# Antibody variants against a bacterial DUF2442 domain-containing protein

This site on a bacterial DUF2442 domain-containing protein poses a mixed chemical problem. Its strands and loops place charged side chains, amides and exposed backbone beside hydrophobic groups, so a binder must cover nonpolar surface while replacing the hydrogen bonds that polar groups make with water.

Target sequence: MSTVVNSESRMMTVKVTEDLIVAELEDGRIISVPLAWSWRLSEATPQQRNNFELIGNGVGAHWPDVDEDISVHGMLHGMPAVPPKKQAS

Starting antibody Fv: VH: QVQLVQSGAEVKKPGASVKVSCKASGYTFTNRNINWMRQAPGQGLEWMGWIFAGDADATYADKFQGRVTFTLDTSISTAYMELSRLRSDDTAVYYCARKDNEQGTGQALGIWGQGTLVTVSS VL: DVVMTQSPLSLPVTLGQPASISCRSSQSLETLLGENYLHWYLQKPGQSPQLLIYEASNRASGVPDRFSGSGSGTDFTLKISRVEAEDVGVYYCMQTLYMRRTFGQGTKLEIK

Here is the predicted structure of the unmutated complex.
């Protein structure tokens, strides 16, 4: 018997590739969004992209080096990151 | 350097509670999960759960659900594990640990506290 | 919960000889991108566990190259090419793909 599951399954893991943010969910789904949705992760090094903590018991993930949070809800419902302020790289 | 330093050994009677502390240093405490494990004498390691120090959201292993509570005091960079209704088979060394993100070892737990022996005896 | 099964549970080894420890998981630990979230630890007598191998095959910093890990999916192996006296202790595999992390029951390595 499944527990009562709302529409938001929890992520087991997350990976940032060169083009995508990919999450594997407890209910068996694999979901992805374009990396460009997160300007902070887009500008991050591979090491910074790998440096995350799962939060909210898998509701999302936090990347401390770039102060970014990505949630399962945001990935499923399409809330792109706020455009970055203009600054030197 | 990143360190996790735990509170000292405890002796408790059955039915009591114990609260083990884990003081973090060398990093931003609110950026990381703290995991809790235990190891009964002569036995293997057992994961009890974790808590995210940024918002206090905790996950508990099924075996401990209802008896263990993880809490934080972010002002002193300290995580706590409280285990209630103690039984003699709760006698174990309790560990806190976190990922070693500075060395980039993925999801593995690379930084461990020194352990806290909790003895439950009548 | 994912069950992690180690074999053997007791491993007496002659100094200088190879050793091999198996870990099998009840569920695949391989992600869509081919990463295997299986890690190996050594707990020396009286010490906290120390990370040896992360993600199946990567040595942690400071771990000698005589240690190697291999495998994927549900079957993983830790090998020590030449056992030294300092390798004595209990070896654990651990999975971190599923939220409720689990350990193998441990393999005690002793010099015979």
């Amino acid at each position: 018997m499944s527990t009562v599951v709302n529409s938001e399954s929890r992520m087991m893991t997350v990976k940032v590739t060169e083009d995508l943010i990919v999450a594997e969910l407890e209910d068996g789904r694999i979901i992805s969004v374009p990396l460009a949705w997160s300007w902070r992760l887009s500008e991050a090094t591979p090491q910074q992209r790998n440096n995350f903590e799962l939060i909210g018991n898998g509701v999302g993930a936090h990347w401390p080096d770039v102060d970014e949070d990505i949630s399962v809800h945001g990935m499923l419902h399409g809330m792109p990151a706020v455009p970055p302020k203009k600054q030197a790289s | 350097q990143v360190q996790l330093v735990q509170s000292g050994a405890e002796v408790k009677k059955p039915g009591a509670s114990v609260k083990v502390s884990c003081k973090a240093s060398g990093y931003t405490f609110t950026n990381r999960n703290i995991n809790w494990m235990r190891q009964a004498p002569g036995q293997g390691l057992e994961w009890m759960g974790w808590i995210f120090a940024g918002d206090a959201d905790a996950t508990y292993a099924d075996k401990f659900q209802g008896r263990v509570t993880f809490t934080l005091d972010t002002s002193i960079s300290t995580a706590y594990m409280e285990l209630s209704r103690l039984r003699s088979d709760d006698t174990a060394v309790y560990y806190c640990a976190r990922k070693d993100n500075e060395q980039g070892t993925g999801q593995a737990l690379g930084i461990w506290g020194q352990g806290t022996l909790v003895t439950v005896s009548s | 919960d994912v069950v992690m099964t180690q074999s053997p549970l007791s491993l007496p080894v002659t100094l200088g000889q190879p050793a091999s420890i198996s870990c099998r998981s009840s569920q695949s630990l391989e992600t869509l991108l081919g990463e295997n979230y299986l890690h190996w630890y050594l707990q020396k007598p009286g010490q906290s566990p120390q990370l040896l191998i992360y993600e199946a095959s990567n040595r942690a910093s400071g771990v000698p190259d005589r240690f190697s890990g291999s495998g994927s999916g549900t079957d993983f192996t830790l090998k020590i090419s030449r056992v030294e006296a300092e390798d004595v202790g209990v070896y654990y595999c651990m999975q971190t793909l599923y939220m409720r992390r689990t350990f193998g029951q441990g393999t005690k390595l002793e010099i015979k």

All structures and binding effects here are computed, not measured. Antibody residues are labelled heavy or light and numbered sequentially along each chain. Each design derives from the parent, the best sequence up to that point.

## Heavy His32, Ser58, Gln99 and Lys102

The heavy chain receives histidine in place of Arg32, serine in place of Ala58, glutamine in place of Lys99 and lysine in place of Glu102. Heavy Arg32 and Lys99 form salt bridges with target Glu53 and hydrogen-bond to target Asn51 and the Phe52 backbone, respectively. The other two only graze the target.

Predicted affinity falls sharply, and no reliable pose emerges. Disruption of the polar network around target Glu53 is plausible, although no mutation is isolated.

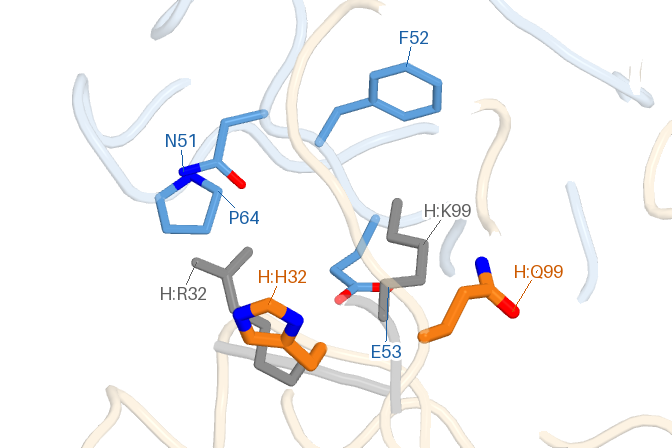
Heavy Gln99 and His32 overlaid on the parent's pose near target Asn51, Phe52 and Glu53, with old side chains gray, new ones orange and target residues blue. These views use one predicted model apiece and draw its polar contacts as dashes; the description keeps to bonds found in a majority of the models.

## Light Trp35 and Thr99

The light chain takes tryptophan in place of Glu35, which pairs with target Lys15, and threonine in place of Met99, which rests against target Asn57. Predicted affinity falls steeply, leaving the binding mode uncertain. Losing the charge pair, shortening a flexible hydrophobic side chain, or both could be responsible.

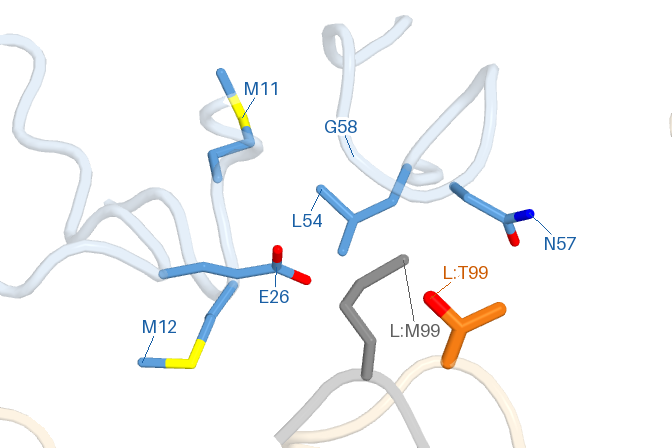
Light Thr99 with target Met12, Glu26, Asn57 and Gly58.

## Heavy Tyr33 and Ser101

This design has tyrosine in place of heavy Asn33 and serine in place of heavy Asn101. The first asparagine hydrogen-bonds to target Glu53 and the Leu54 backbone, the second to target Asn51.

A large fall in predicted affinity follows, without a dependable pose. An aromatic ring may not fit where a compact amide meets the backbone, but the serine's share is unresolved.

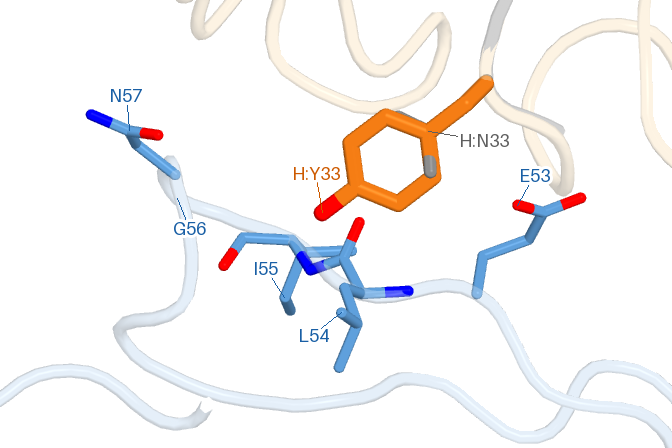
Heavy Tyr33 overlaid on the parent's pose beside target Glu53, Leu54 and Ile55.

## Heavy Asp102

Aspartate in place of heavy Glu102 shortens a CDR-H3 side chain that only brushes target Gln47. Predicted affinity is essentially unchanged, and the parent stays. The aspartate finds no stable contact, the pose shifts, and heavy Lys99 loses its salt bridge to target Glu53, suggesting that this bridge is dispensable.

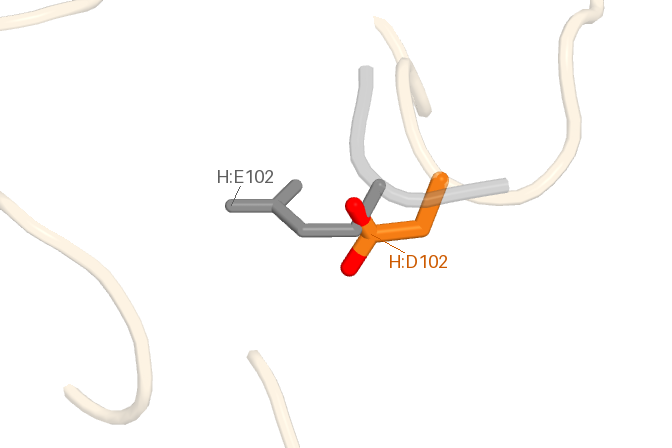
Aspartate in place of heavy Glu102, with no target residue near enough to draw.

## Heavy His31 and Pro59, light Glu37 and Arg98

The heavy chain carries histidine in place of Asn31 and proline in place of Thr59; the light chain, glutamate in place of Tyr37 and arginine in place of Tyr98. In that order, the old residues contact target Pro64, Asn57, Thr13 and Met12, the middle two with hydrogen bonds.

Predicted affinity falls, and the new contacts cannot be assigned. Removing two hydrogen-bonding hydroxyls may contribute.

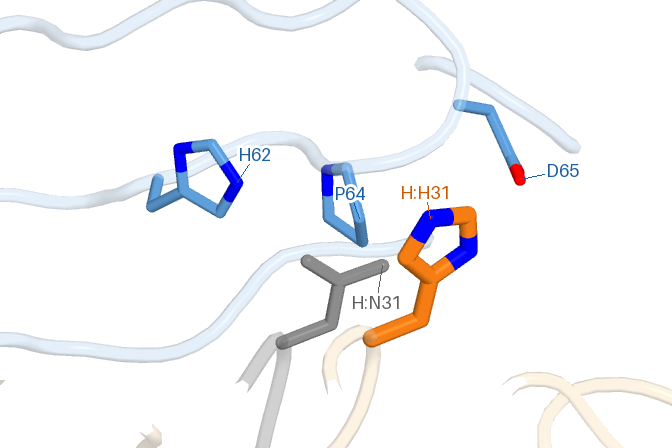
Heavy His31 with target His62, Pro64 and Asp65.

## Heavy Met33 and Tyr99

Methionine in place of heavy Asn33 and tyrosine in place of heavy Lys99 alter two residues that engage target Glu53 and the backbone on either side of it. Predicted affinity falls far below the parent's, with no settled pose. These less polar side chains probably cannot reproduce the backbone hydrogen bonds.

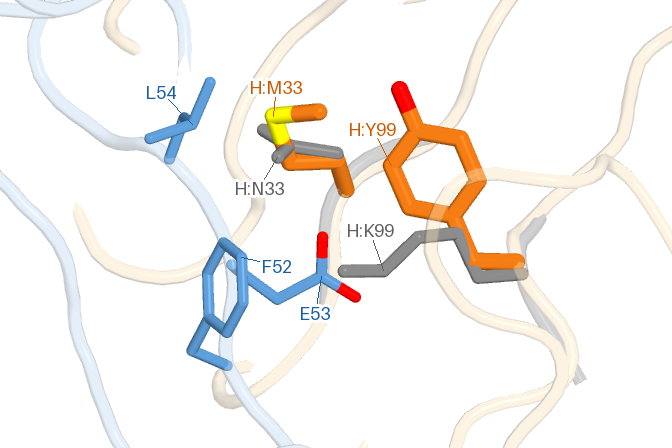
Heavy Met33 and Tyr99 overlaid on the parent's pose by target Phe52, Glu53 and Leu54.

## Heavy His32 and Ser101

Here histidine in place of heavy Arg32 accompanies serine in place of heavy Asn101. Both old residues hydrogen-bond to target Asn51, and the arginine also pairs with target Glu53.

Predicted affinity falls sharply, and the pose is unreliable. Histidine, shorter and mostly neutral, may be a poor substitute for arginine, though neither mutation is tested alone.

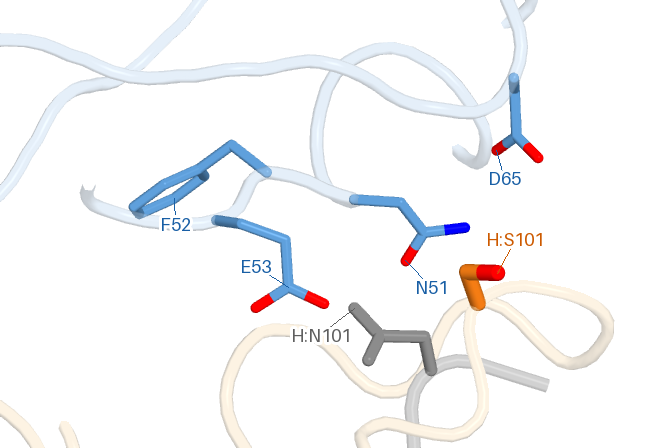
Heavy Ser101 with target Asn51, Phe52 and Glu53.

## Light His98

Histidine in place of light Tyr98 changes a CDR-L3 ring that lies against target Met12. Predicted affinity rises, and this design replaces the starting sequence as parent. The smaller ring only skims that methionine, so the contacts do not explain the gain.

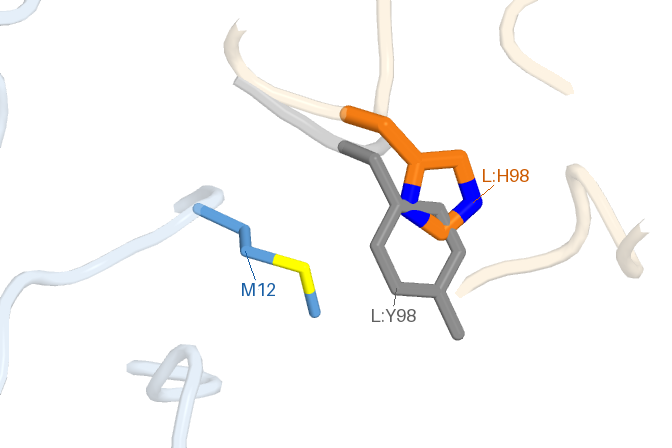
Light His98 beside target Met12.

## Heavy Gly31 and light Val32

Glycine in place of heavy Asn31 is combined with valine in place of light Leu32. The asparagine touches target Pro64, while the leucine touches target Ile30 and hydrogen-bonds through its backbone to target Glu24.

Predicted affinity rises, and both mutations carry forward. Valine keeps the leucine's contacts and adds packing against target Glu24, whereas glycine makes only glancing contacts. Heavy Asn33 gains a backbone hydrogen bond to target Glu53, and heavy Asp57 trades packing against target Gly56 for a bond to its backbone. Heavy Arg32 loses its packing and salt bridge with target Glu53. A closer backbone fit may outweigh that loss, but neither mutation can take sole credit.

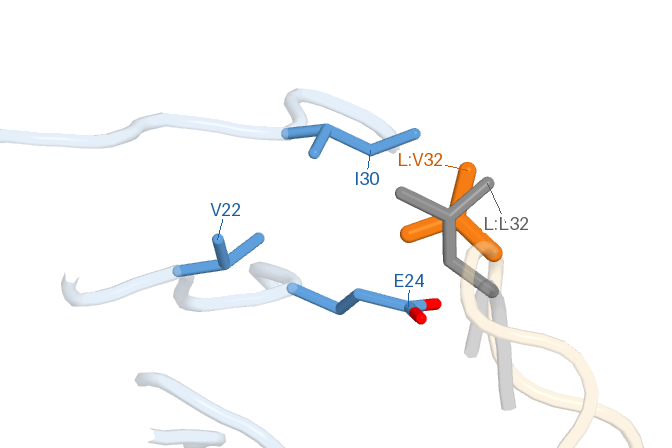
Light Val32 with target Val22, Glu24 and Ile30.

## Heavy Phe33

Phenylalanine in place of heavy Asn33 changes only the CDR-H1 residue that hydrogen-bonds to target Glu53 and the Leu54 backbone. The fall in predicted affinity is large, and no trustworthy pose remains. Like tyrosine and methionine earlier, phenylalanine adds bulk and removes the amide, suggesting that this position needs a small hydrogen-bonding side chain.

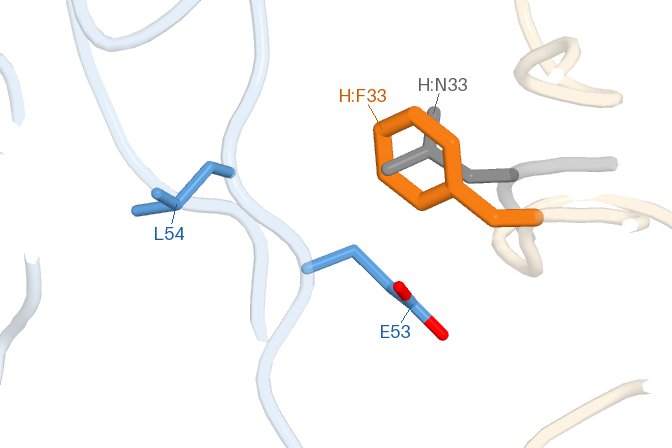
Heavy Phe33 with target Glu53 and Leu54.

## Heavy Gln57

Glutamine in place of heavy Asp57 neutralizes a CDR-H2 residue bonded to the backbone of target Gly56. Predicted affinity holds roughly level, so the parent is kept. Glutamine scarcely reaches that glycine, and light Val32 loses its packing against target Glu24. Neither contact appears decisive.

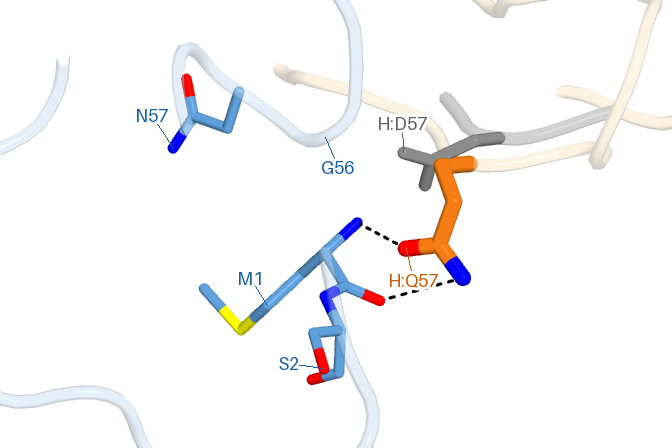
Heavy Gln57 with target Met1, Ser2, Gly56 and Asn57.

## Light Asn32

Asparagine in place of light Val32 puts an amide where the parent lies against target Glu24 and Ile30. Predicted affinity falls steeply, with the pose unresolved. Since leucine and valine are both accommodated, the likely cost is a polar group facing the hydrophobic isoleucine.

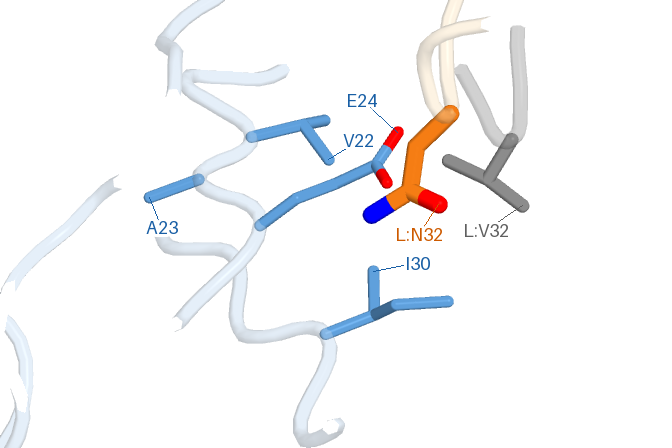
Light Asn32 overlaid on the parent's pose near target Val22, Glu24 and Ile30.

## Heavy Tyr107, light Asp33, Asn37 and Ile101

Tyrosine in place of heavy Gln107 joins three light mutations: aspartate in place of Leu33, asparagine in place of Tyr37 and isoleucine in place of Arg101. Heavy Gln107 hydrogen-bonds to the target Phe52 backbone, and light Tyr37 to target Thr13. The leucine contacts target Lys15, and the arginine grazes target Leu54.

Predicted affinity falls greatly, and the antibody cannot be placed reliably. Loss of the two hydrogen bonds is one possible cause among several.

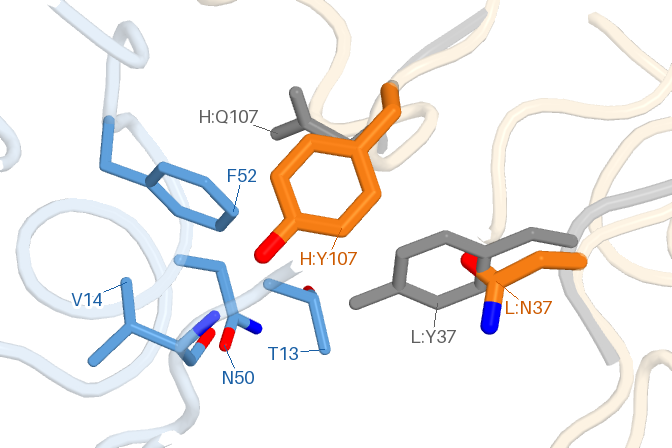
Heavy Tyr107 and light Asn37 overlaid on the parent's pose near target Thr13 and Phe52.

## Heavy Thr52 and light Arg31

This design has threonine in place of heavy Phe52, which covers target Ile55 and His62, and arginine in place of light Thr31, which brushes target Thr13 and Glu24. Predicted affinity falls sharply, without a credible pose. Lost aromatic packing or crowding by the long arginine could each account for it.

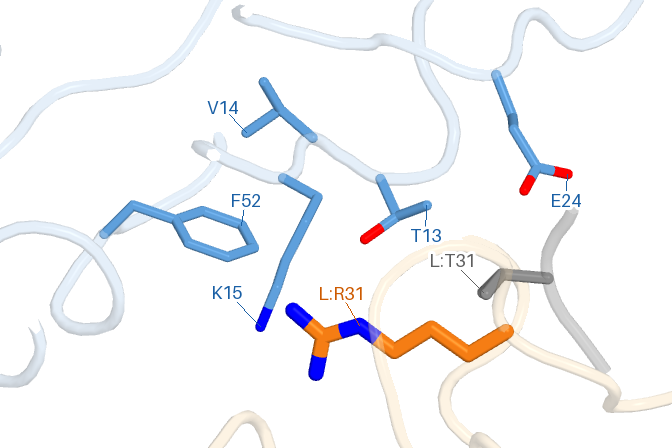
Light Arg31 with target Thr13, Lys15 and Glu24.

## Heavy Asp31 and Ser101, light Phe33 and Leu99

The heavy chain takes aspartate in place of Gly31 and serine in place of Asn101; the light chain, phenylalanine in place of Leu33 and leucine in place of Met99. The glycine skims target Glu53, His62 and Pro64, and the other old residues contact target Asn51, Lys15 and Asn57, respectively.

Predicted affinity rises greatly, and all four mutations are kept. Light Phe33 spans target Lys15, Thr17 and Val22, while light Leu99 nestles among target Arg10, Met12, Glu26, Asn57 and Gly58. Heavy Asp31 meets target Pro64. Heavy Ser101 hydrogen-bonds to target Asn51, suggesting that its partner mutations drove the earlier falls.

Elsewhere, heavy Arg32 regains its salt bridge to target Glu53 as heavy Lys99 loses its own. Heavy Trp50 gains a hydrogen bond to target Asn57, and heavy Asp57 loses one to target Gly56. Broader light-chain packing plausibly explains the rise, although no mutation is isolated.

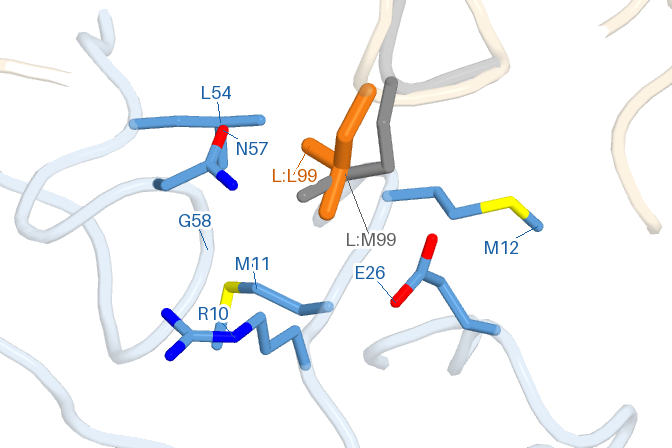
Light Leu99 with target Arg10, Met12, Glu26, Asn57 and Gly58.

## What the target wants from a binder

The best design combines heavy Asp31 and Ser101 with light Val32, Phe33, His98 and Leu99. Its predicted affinity is far above that of the start, and its interface is modelled with confidence.

Final sequence: VH: QVQLVQSGAEVKKPGASVKVSCKASGYTFTDRNINWMRQAPGQGLEWMGWIFAGDADATYADKFQGRVTFTLDTSISTAYMELSRLRSDDTAVYYCARKDSEQGTGQALGIWGQGTLVTVSS VL: DVVMTQSPLSLPVTLGQPASISCRSSQSLETVFGENYLHWYLQKPGQSPQLLIYEASNRASGVPDRFSGSGSGTDFTLKISRVEAEDVGVYYCMQTLHLRRTFGQGTKLEIK

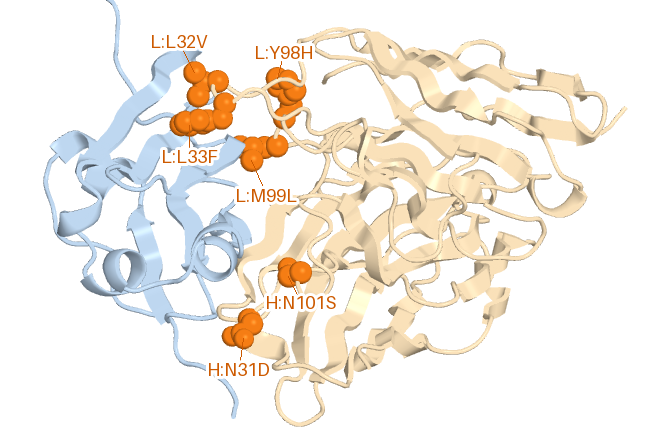
The final complex, with the target pale blue, the antibody pale orange and side chains that differ from the start as orange spheres.

On the heavy chain, the predictions favor polar partners for the target stretch from Asn51 to Leu54. The clearest case is the compact amide of heavy Asn33, supported by hydrogen bonds from heavy Arg32, Lys99 and Ser101. Either salt bridge to target Glu53 can apparently lapse, yet every design replacing one of those basic residues fares poorly, always alongside other mutations. Heavy Trp50 and Phe52 supply aromatic cover for target Leu54, Ile55 and His62.

On the light chain, they favor aliphatic Val32 against target Ile30, histidine over tyrosine at position 98 and, on grouped evidence, hydrophobic Phe33 and Leu99. Light Glu35 retains its charge pair with target Lys15, and light Tyr37 its hydrogen bond to target Thr13.

The predictions argue most directly against bulky hydrophobic groups at heavy position 33 and a polar amide at light position 32, while conservative mutations at heavy positions 57 and 102 make little difference.